Engineer: The target is the putative N-acetyltransferase YjcF from Planctomycetia: MEFVTIQWCTPLYQEALDLRHEVLRKPLGISFSPEDLDAEHSDRHFGVTVDGVLVATLSARPLDGGAVKFRQMAVAPEHQNKGIGAFLMRNAEELLGDSGVRSFRLHAREEATGFYEKLGYQNVDAPFVEVGIPHQAMQKHVGA

The starting binder is a nanobody: EVQLVESGGGLVQAGGSLRLSCVASGIDISLDPMAWYRQPPGNERDWVATIYGTITDYADSVKGRFTVSRDNAKNTLYLQMNSLEPEDTATYYCWDIDEFIWGQGTLVTVSS

Structure prediction before any mutation:
């Protein structure tokens, strides 16, 4: 498996959008608007390929003060529970850390907090509901 | 400097209404998931409502009585609270869930 960066508005980015739709949006019966997608032009986008096929994707949005928010983690169902999500996260953290990022934030679905805890993330405040799903805000700080 | 400032709290009789405001400065909240939390006296902070885009979510205890909304032109989040009960007495906070920024809070006291 190979970690890749994904350029905005390329065919690989369209593969990432399709994967996110199938994994994150279609089960909930929702779609993103064109305005939501346009806001991603300044985000960093990452993925994992297996035999040239994109099987996982993740985005990072810059926040105030130099932190980033990881968003839109999606792993193809047939590749789940094989360490691909962790591989994607570790490589994205390393790449962003090389560019100076020291704080990583995310909103974990409640059932996924254990995955992020194993990657060194910690809870921030009380759980909440977002888009109909219980979530937990989490963060990780890294040294230089 | 990034700030969230809540206002609109006060003393109100049971059955009454209040509208809370949360004005953001130094940050544009129009695309962020935003929440209202409350801390009753002597208790832990509890989630009340979330707004993300056009999607709103409410704690069971406030469904049908409270409405979260925002005015992106004013960079302001609102909580309309109707049919208030003494159990709604708390300090209310707005939170930008992406930026991990809380306001200072506004006290709501509901008398019986």
């Amino acid at each position: 498996m190979e970690f890749v960066t994904i350029q905005w508005c390329t065919p690989l980015y369209q593969e990432a959008l399709d994967l996110r739709h199938e994994v994150l949006r279609k089960p909930l019966g929702i779609s993103f608007s064109p305005e939501d997608l346009d806001a991603e032009h300044s985000d960093r986008h990452f993925g994992v390929t297996v035999d040239g096929v994109l099987v996982a994707t993740l985005s990072a949005r810059p926040l105030d003060g130099g932190a980033v928010k990881f968003r839109q983690m999606a792993v193809a169902p047939e590749h789940q529970n094989k360490g691909i999500g962790a591989f994607l996260m570790r490589n994205a953290e390393e790449l962003l850390g090389d560019s100076g990022v020291r704080s990583f934030r995310l909103h974990a679905r409640e059932e996924a907090t254990g995955f992020y805890e194993k990657l060194g993330y910690q809870n921030v405040d009380a759980p909440f509901v977002e888009v109909g799903i219980p979530h937990q805000a989490m963060q990780k700080h890294v040294g230089a | 400097e990034v700030q969230l400032v809540e206002s609109g709290g006060g003393l109100v009789q049971a059955g009454g209404s209040l509208r809370l405001s949360c004005v953001a400065s130094g940050i544009d909240i129009s695309l962020d998931p935003m929440a209202w939390y409350r801390q009753p006296p002597g208790n832990e902070r509890d989630w009340v409502a979330t707004i993300y885009g056009t999607i709103t979510d409410y704690a069971d205890s406030v469904k049908g009585r409270f409405t979260v909304s925002r005015d992106n032109a004013k960079n302001t989040l609102y909580l309309q609270m109707n049919s208030l009960e003494p159990e709604d007495t708390a300090t209310y906070y707005c939170w930008d869930i992406d930026e991990f920024i809380w306001g200072q809070g506004t006290l709501v006291t509901v008398s019986s």

How does it sit?

Analyst: All structures here are predicted, and the binding outcomes are computed from them, not measured. Numbering runs sequentially along each chain, without an antibody scheme.

The binder covers the target's V124 to G132 stretch. Its framework Y37, W47 and W102 lie along that segment with CDR3's W95, while T50 and D57 in CDR2 hydrogen-bond to the target's backbone. CDR3 residues I97 to F100 reach a neighbouring patch that includes the target's L63, K69, R105 and H107.

Engineer: What happens with Y52→D, E99→Q and F100→L together?

Analyst: Predicted affinity rises, and this variant becomes the current lead. In CDR2, D52 loses tyrosine's hydrogen bond to target R71 and rests against the like-charged E130. In CDR3, Q99 only grazes target L63, D64 and R105, giving up glutamate's hydrogen bonds. L100 keeps target R105 and V124 but leaves A137 and Q139. Binder D57 and W95 gain packing, yet the contacts don't readily explain the improvement, and no single swap can take the credit.

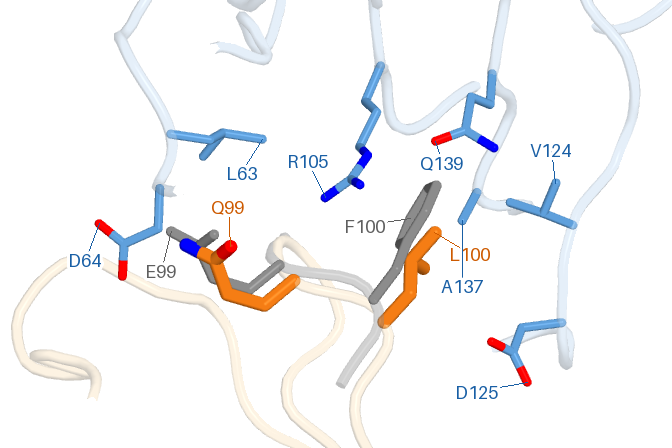
F100→L and E99→Q, with old side chains gray, new ones orange, and target residues including L63, R105 and V124 blue. Dashes in these pictures mark polar contacts in a single prediction; the description keeps to bonds found in a majority of the models.

Engineer: With those carried forward, what about D57→L?

Analyst: Predicted affinity falls sharply, and the binder has no reliable placement. Aspartate lies against target V129, E130 and V131 and hydrogen-bonds to the backbone of V131 and G132. Leucine is similar in size, but its side chain cannot form such bonds.

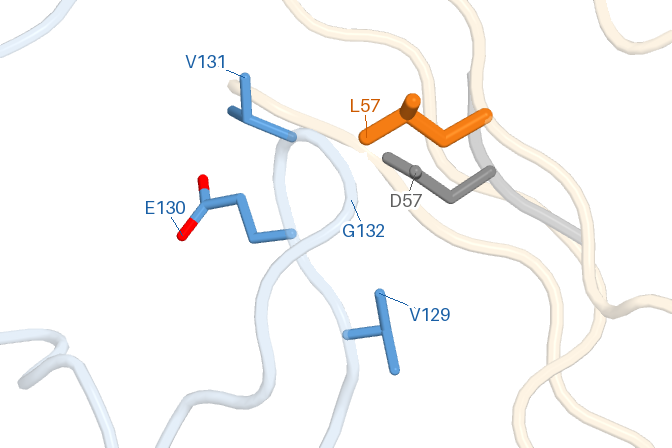
D57→L beside target V129 through G132.

Engineer: And Q99→E, restoring the original residue?

Analyst: That variant is far less likely to bind, by the model, and its pose is uncertain. Glutamine's light touch may be easier to accommodate than a negative charge near target D64. The starting design accepts glutamate, though, so the effect seems to depend on the accompanying swaps.

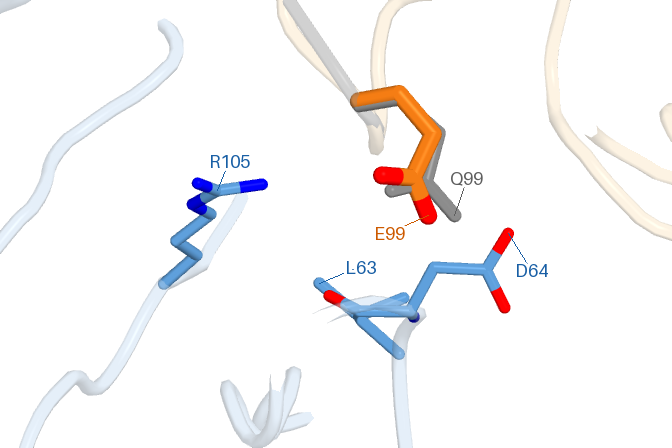
Q99→E laid onto the earlier pose, near target L63, D64 and R105.

Engineer: What does T50→A do in CDR2?

Analyst: It is expected to reduce affinity greatly, with no dependable pose. Threonine hydrogen-bonds to the backbone of target V129. Alanine lacks the hydroxyl, which probably removes an anchor on that strand.

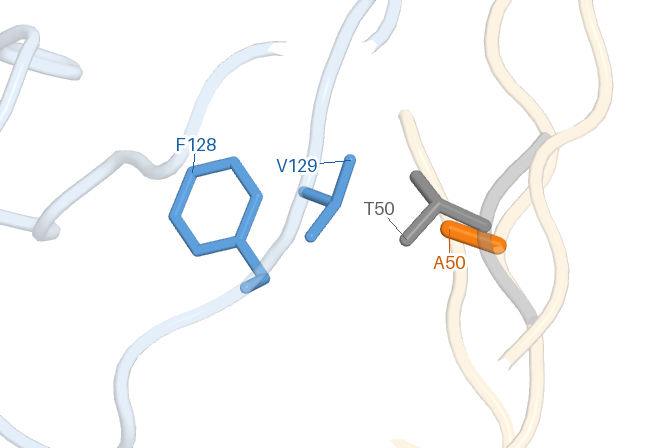
T50→A beside target F128 and V129.

Engineer: How does L100→I fare?

Analyst: Modelled affinity drops steeply. Leucine nestles against target R105 and V124, whereas the isoleucine variant cannot be placed with confidence. The two are equally large and similarly hydrophobic, so branching nearer the backbone may be the difficulty.

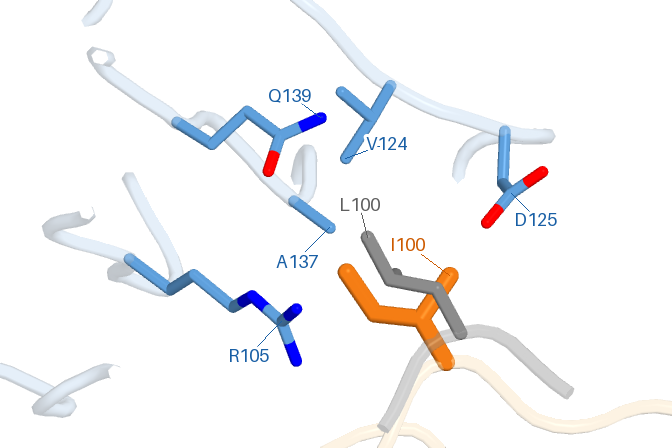
L100→I among target R105, V124, A137 and Q139.

Engineer: What about combining I55→W, Q99→W and L100→N?

Analyst: Binding becomes much less likely, by the model, and no clear arrangement emerges. Bulky rings replace I55, which touches target V131, and the lightly engaged Q99, while a polar amide replaces leucine beside target V124. Crowding or lost hydrophobic contact could be responsible, but the swaps cannot be separated.

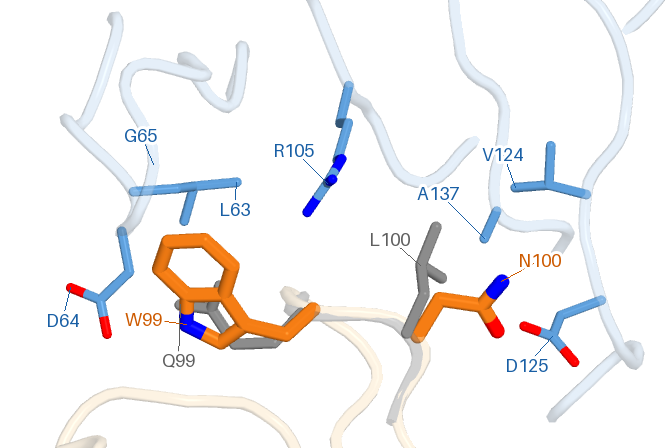
L100→N and Q99→W laid onto the earlier pose, near target L63, D64, R105 and V124.

Engineer: And W95→L in CDR3?

Analyst: Predicted affinity falls a long way. Tryptophan spans target D125, A126 and F128, while leucine makes no lasting contact. Binder Y37 and W102 also lose their packing against A126, and W102 its hydrogen bond to D125, suggesting that the large ring supports its aromatic neighbours.

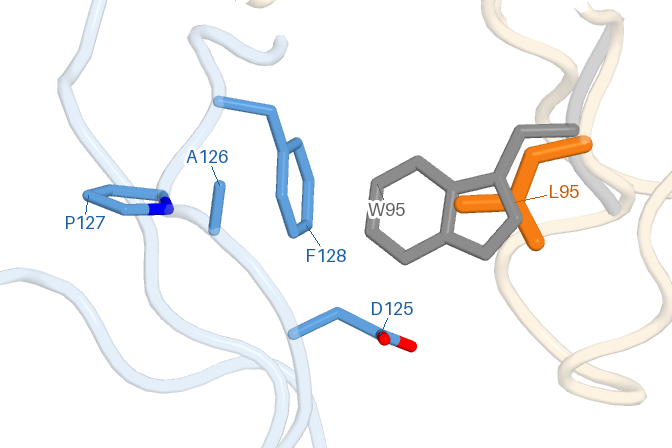
W95→L beside target D125 through F128.

Engineer: How do W95→F, D98→P and L100→D work out together?

Analyst: They are expected to reduce affinity severely, leaving the pose unresolved. The ring at 95 shrinks, and a charge replaces leucine beside target V124. Proline can supply neither D98's salt bridge to target K69 nor its side-chain hydrogen bond to H107. Any of these could contribute.

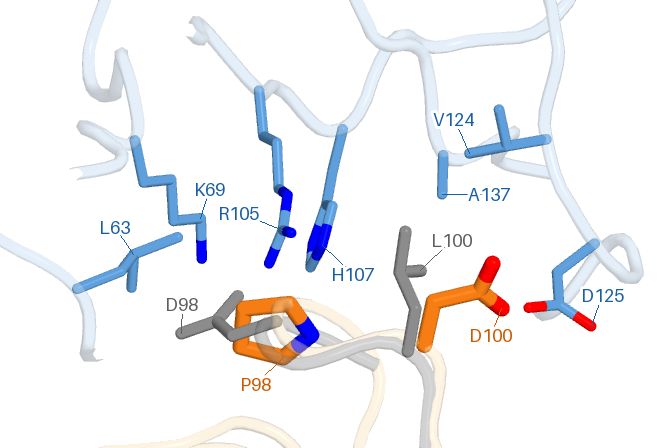
L100→D and D98→P laid onto the earlier pose, near target K69, R105, H107 and V124.

Engineer: What about I27→V in CDR1?

Analyst: Predicted affinity is about unchanged, so the current lead keeps I27. Isoleucine leans on target D64 and the shorter valine hardly reaches it, which suggests that contact contributes little.

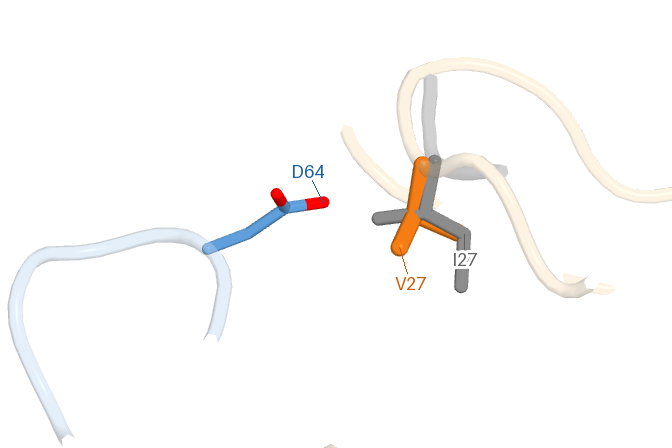
I27→V beside target D64.

Engineer: What comes of L100→Y?

Analyst: Computed affinity falls heavily, with no trustworthy pose. Tyrosine may fit poorly where leucine meets target R105 and V124. The starting design holds phenylalanine here, however, so an aromatic ring alone is no explanation.

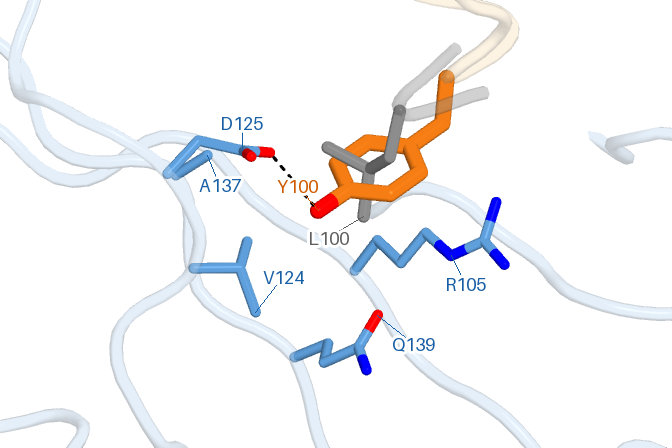
L100→Y among target R105, V124, A137 and Q139.

Engineer: And D57→W?

Analyst: The variant is far less likely to bind, by the model, and its placement is unclear. A large indole probably cannot reproduce aspartate's bonds to the target's V131 and G132 backbone.

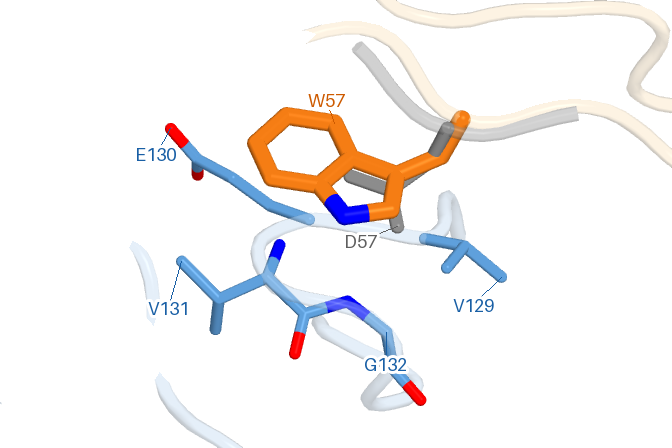
D57→W near target V129, E130, V131 and G132.

Engineer: How about D57→Y?

Analyst: Predicted affinity again drops sharply, without a settled pose. Tyrosine can hydrogen-bond, but its hydroxyl presumably sits too far out to replace the short carboxylate against that target loop.

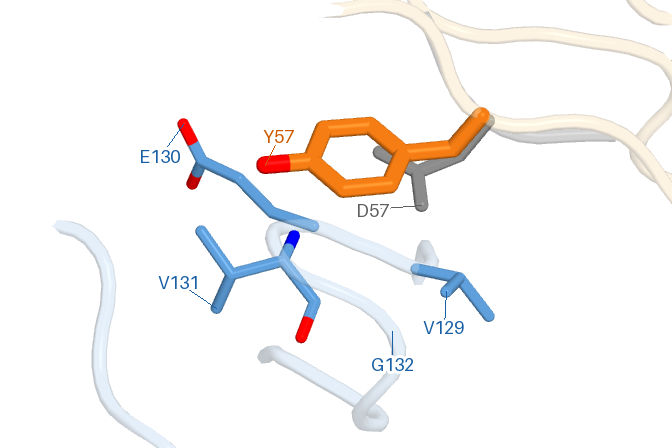
D57→Y alongside target V129 through G132.

Engineer: And D57→A?

Analyst: This too is expected to reduce affinity greatly, and no reliable complex results. Alanine is small, so crowding cannot explain every loss at this position. The missing hydrogen bonds to the target's backbone are the likelier common cause.

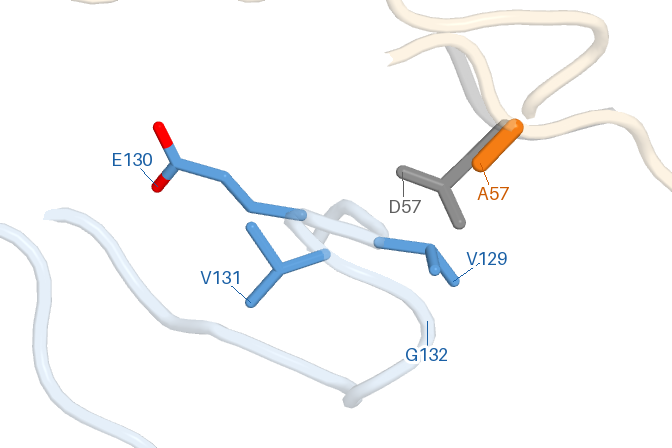
D57→A next to target V129 through G132.

Engineer: What does D98→S do?

Analyst: Predicted affinity falls. Serine keeps the backbone hydrogen bond to target R105, but the salt bridge with K69 becomes a hydrogen bond, and the contacts with L63 and H107 disappear. A neutral hydroxyl appears to be only a partial substitute for an acid facing lysine.

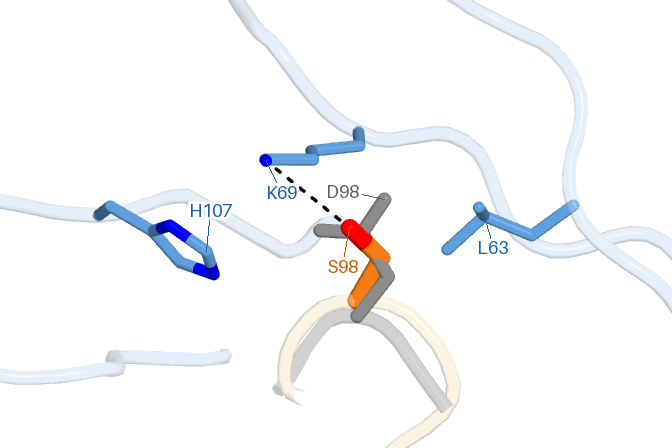
D98→S among target L63, K69 and H107.

Engineer: And G53→H in CDR2?

Analyst: Binding is less likely, by the model. Glycine just brushes target D36, and histidine finds no stable partner. The contacts say little about why, though the binder's loop may need glycine's flexibility.

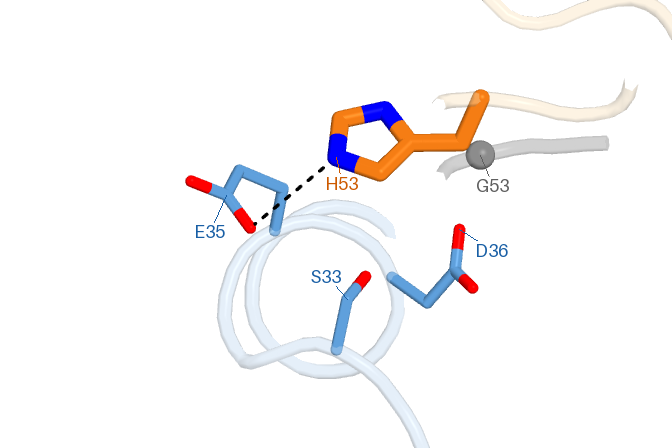
G53→H near the target's S33, E35 and D36.

Engineer: What about I55→L, D57→G and I97→V together?

Analyst: Modelled affinity falls steeply. L55 still touches target V131, and V97 preserves isoleucine's contacts with target H107 and F128, but G57 loses aspartate's hold on the loop. The other swaps at 57 make glycine the main suspect, although this variant doesn't isolate it.

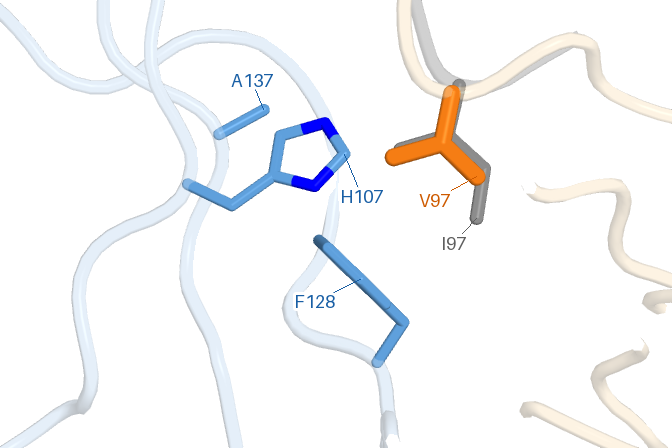
I97→V beside target H107, F128 and A137.

Engineer: How does P33→S in CDR1 fare?

Analyst: It is expected to enhance affinity greatly, and this variant becomes the current lead. Proline rests on target H107, whereas serine hydrogen-bonds to target K69. Binder L31 also gains packing against target R61, and binder T54 gains hydrogen bonds to the target's own S33 and D36. Replacing rigid proline may both supply a partner for lysine and let nearby loops settle closer.

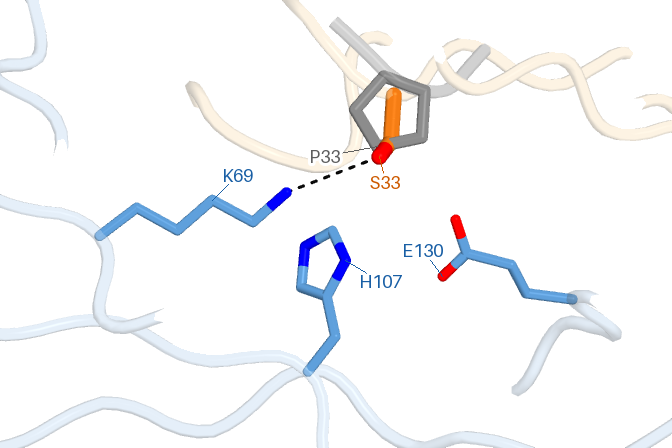
P33→S among target K69, H107 and E130.

Engineer: Building on that, what do G26→N, I27→M and I97→Y do?

Analyst: Predicted affinity falls sharply. In CDR1, N26 loses glycine's faint contact with target D64, and M27 only skims it. Y97 abandons target H107 for P127, F128 and V129, hydrogen-bonding to the F128 backbone. Binder S33 loses its bond to target K69, and the framework contacts shift. The larger ring may push the binder out of register, but the CDR1 swaps could share the blame.

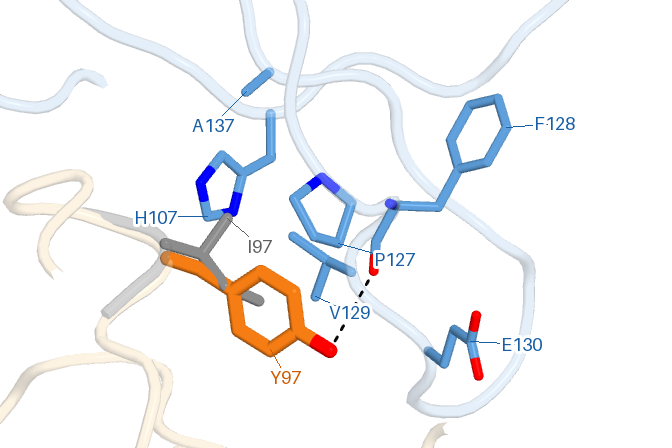
I97→Y near target H107, P127, F128 and V129.

Engineer: Which design comes out best overall?

Analyst: The one carrying P33→S, Y52→D, E99→Q and F100→L, which has a confidently modelled interface and much higher predicted affinity than the start: EVQLVESGGGLVQAGGSLRLSCVASGIDISLDSMAWYRQPPGNERDWVATIDGTITDYADSVKGRFTVSRDNAKNTLYLQMNSLEPEDTATYYCWDIDQLIWGQGTLVTVSS

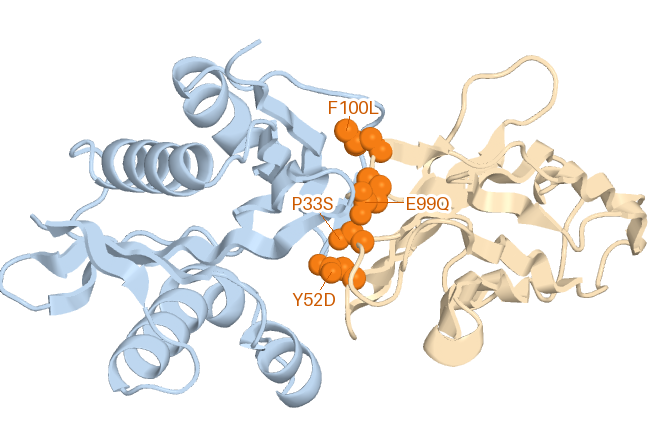
The whole final complex, with the target pale blue, the binder pale orange, and side chains that differ from the start as orange spheres.

Engineer: So what does this target want from a binder?

Analyst: The predictions favor short polar side chains that bond to the target's backbone between V129 and G132, supplied by binder T50 and D57. Beside them, the binder's aromatic Y37, W47, W95 and W102 cover target D125 to V129, though only W95 is varied here. Target K69 is best served by a small hydroxyl at binder 33 and an acid at 98. The favored CDR3 also has aliphatic I97 against target H107 and F128, neutral Q99 by target L63, and L100 against target R105 and V124.

The predictions argue against replacing binder D57, removing T50's hydroxyl or D98's charge, trading W95 for leucine, or putting histidine at 53. With D52 and L100 present, they also disfavor an acid at 99. At 100, shape appears to matter as well as hydrophobicity, since even isoleucine is expected to reduce affinity greatly.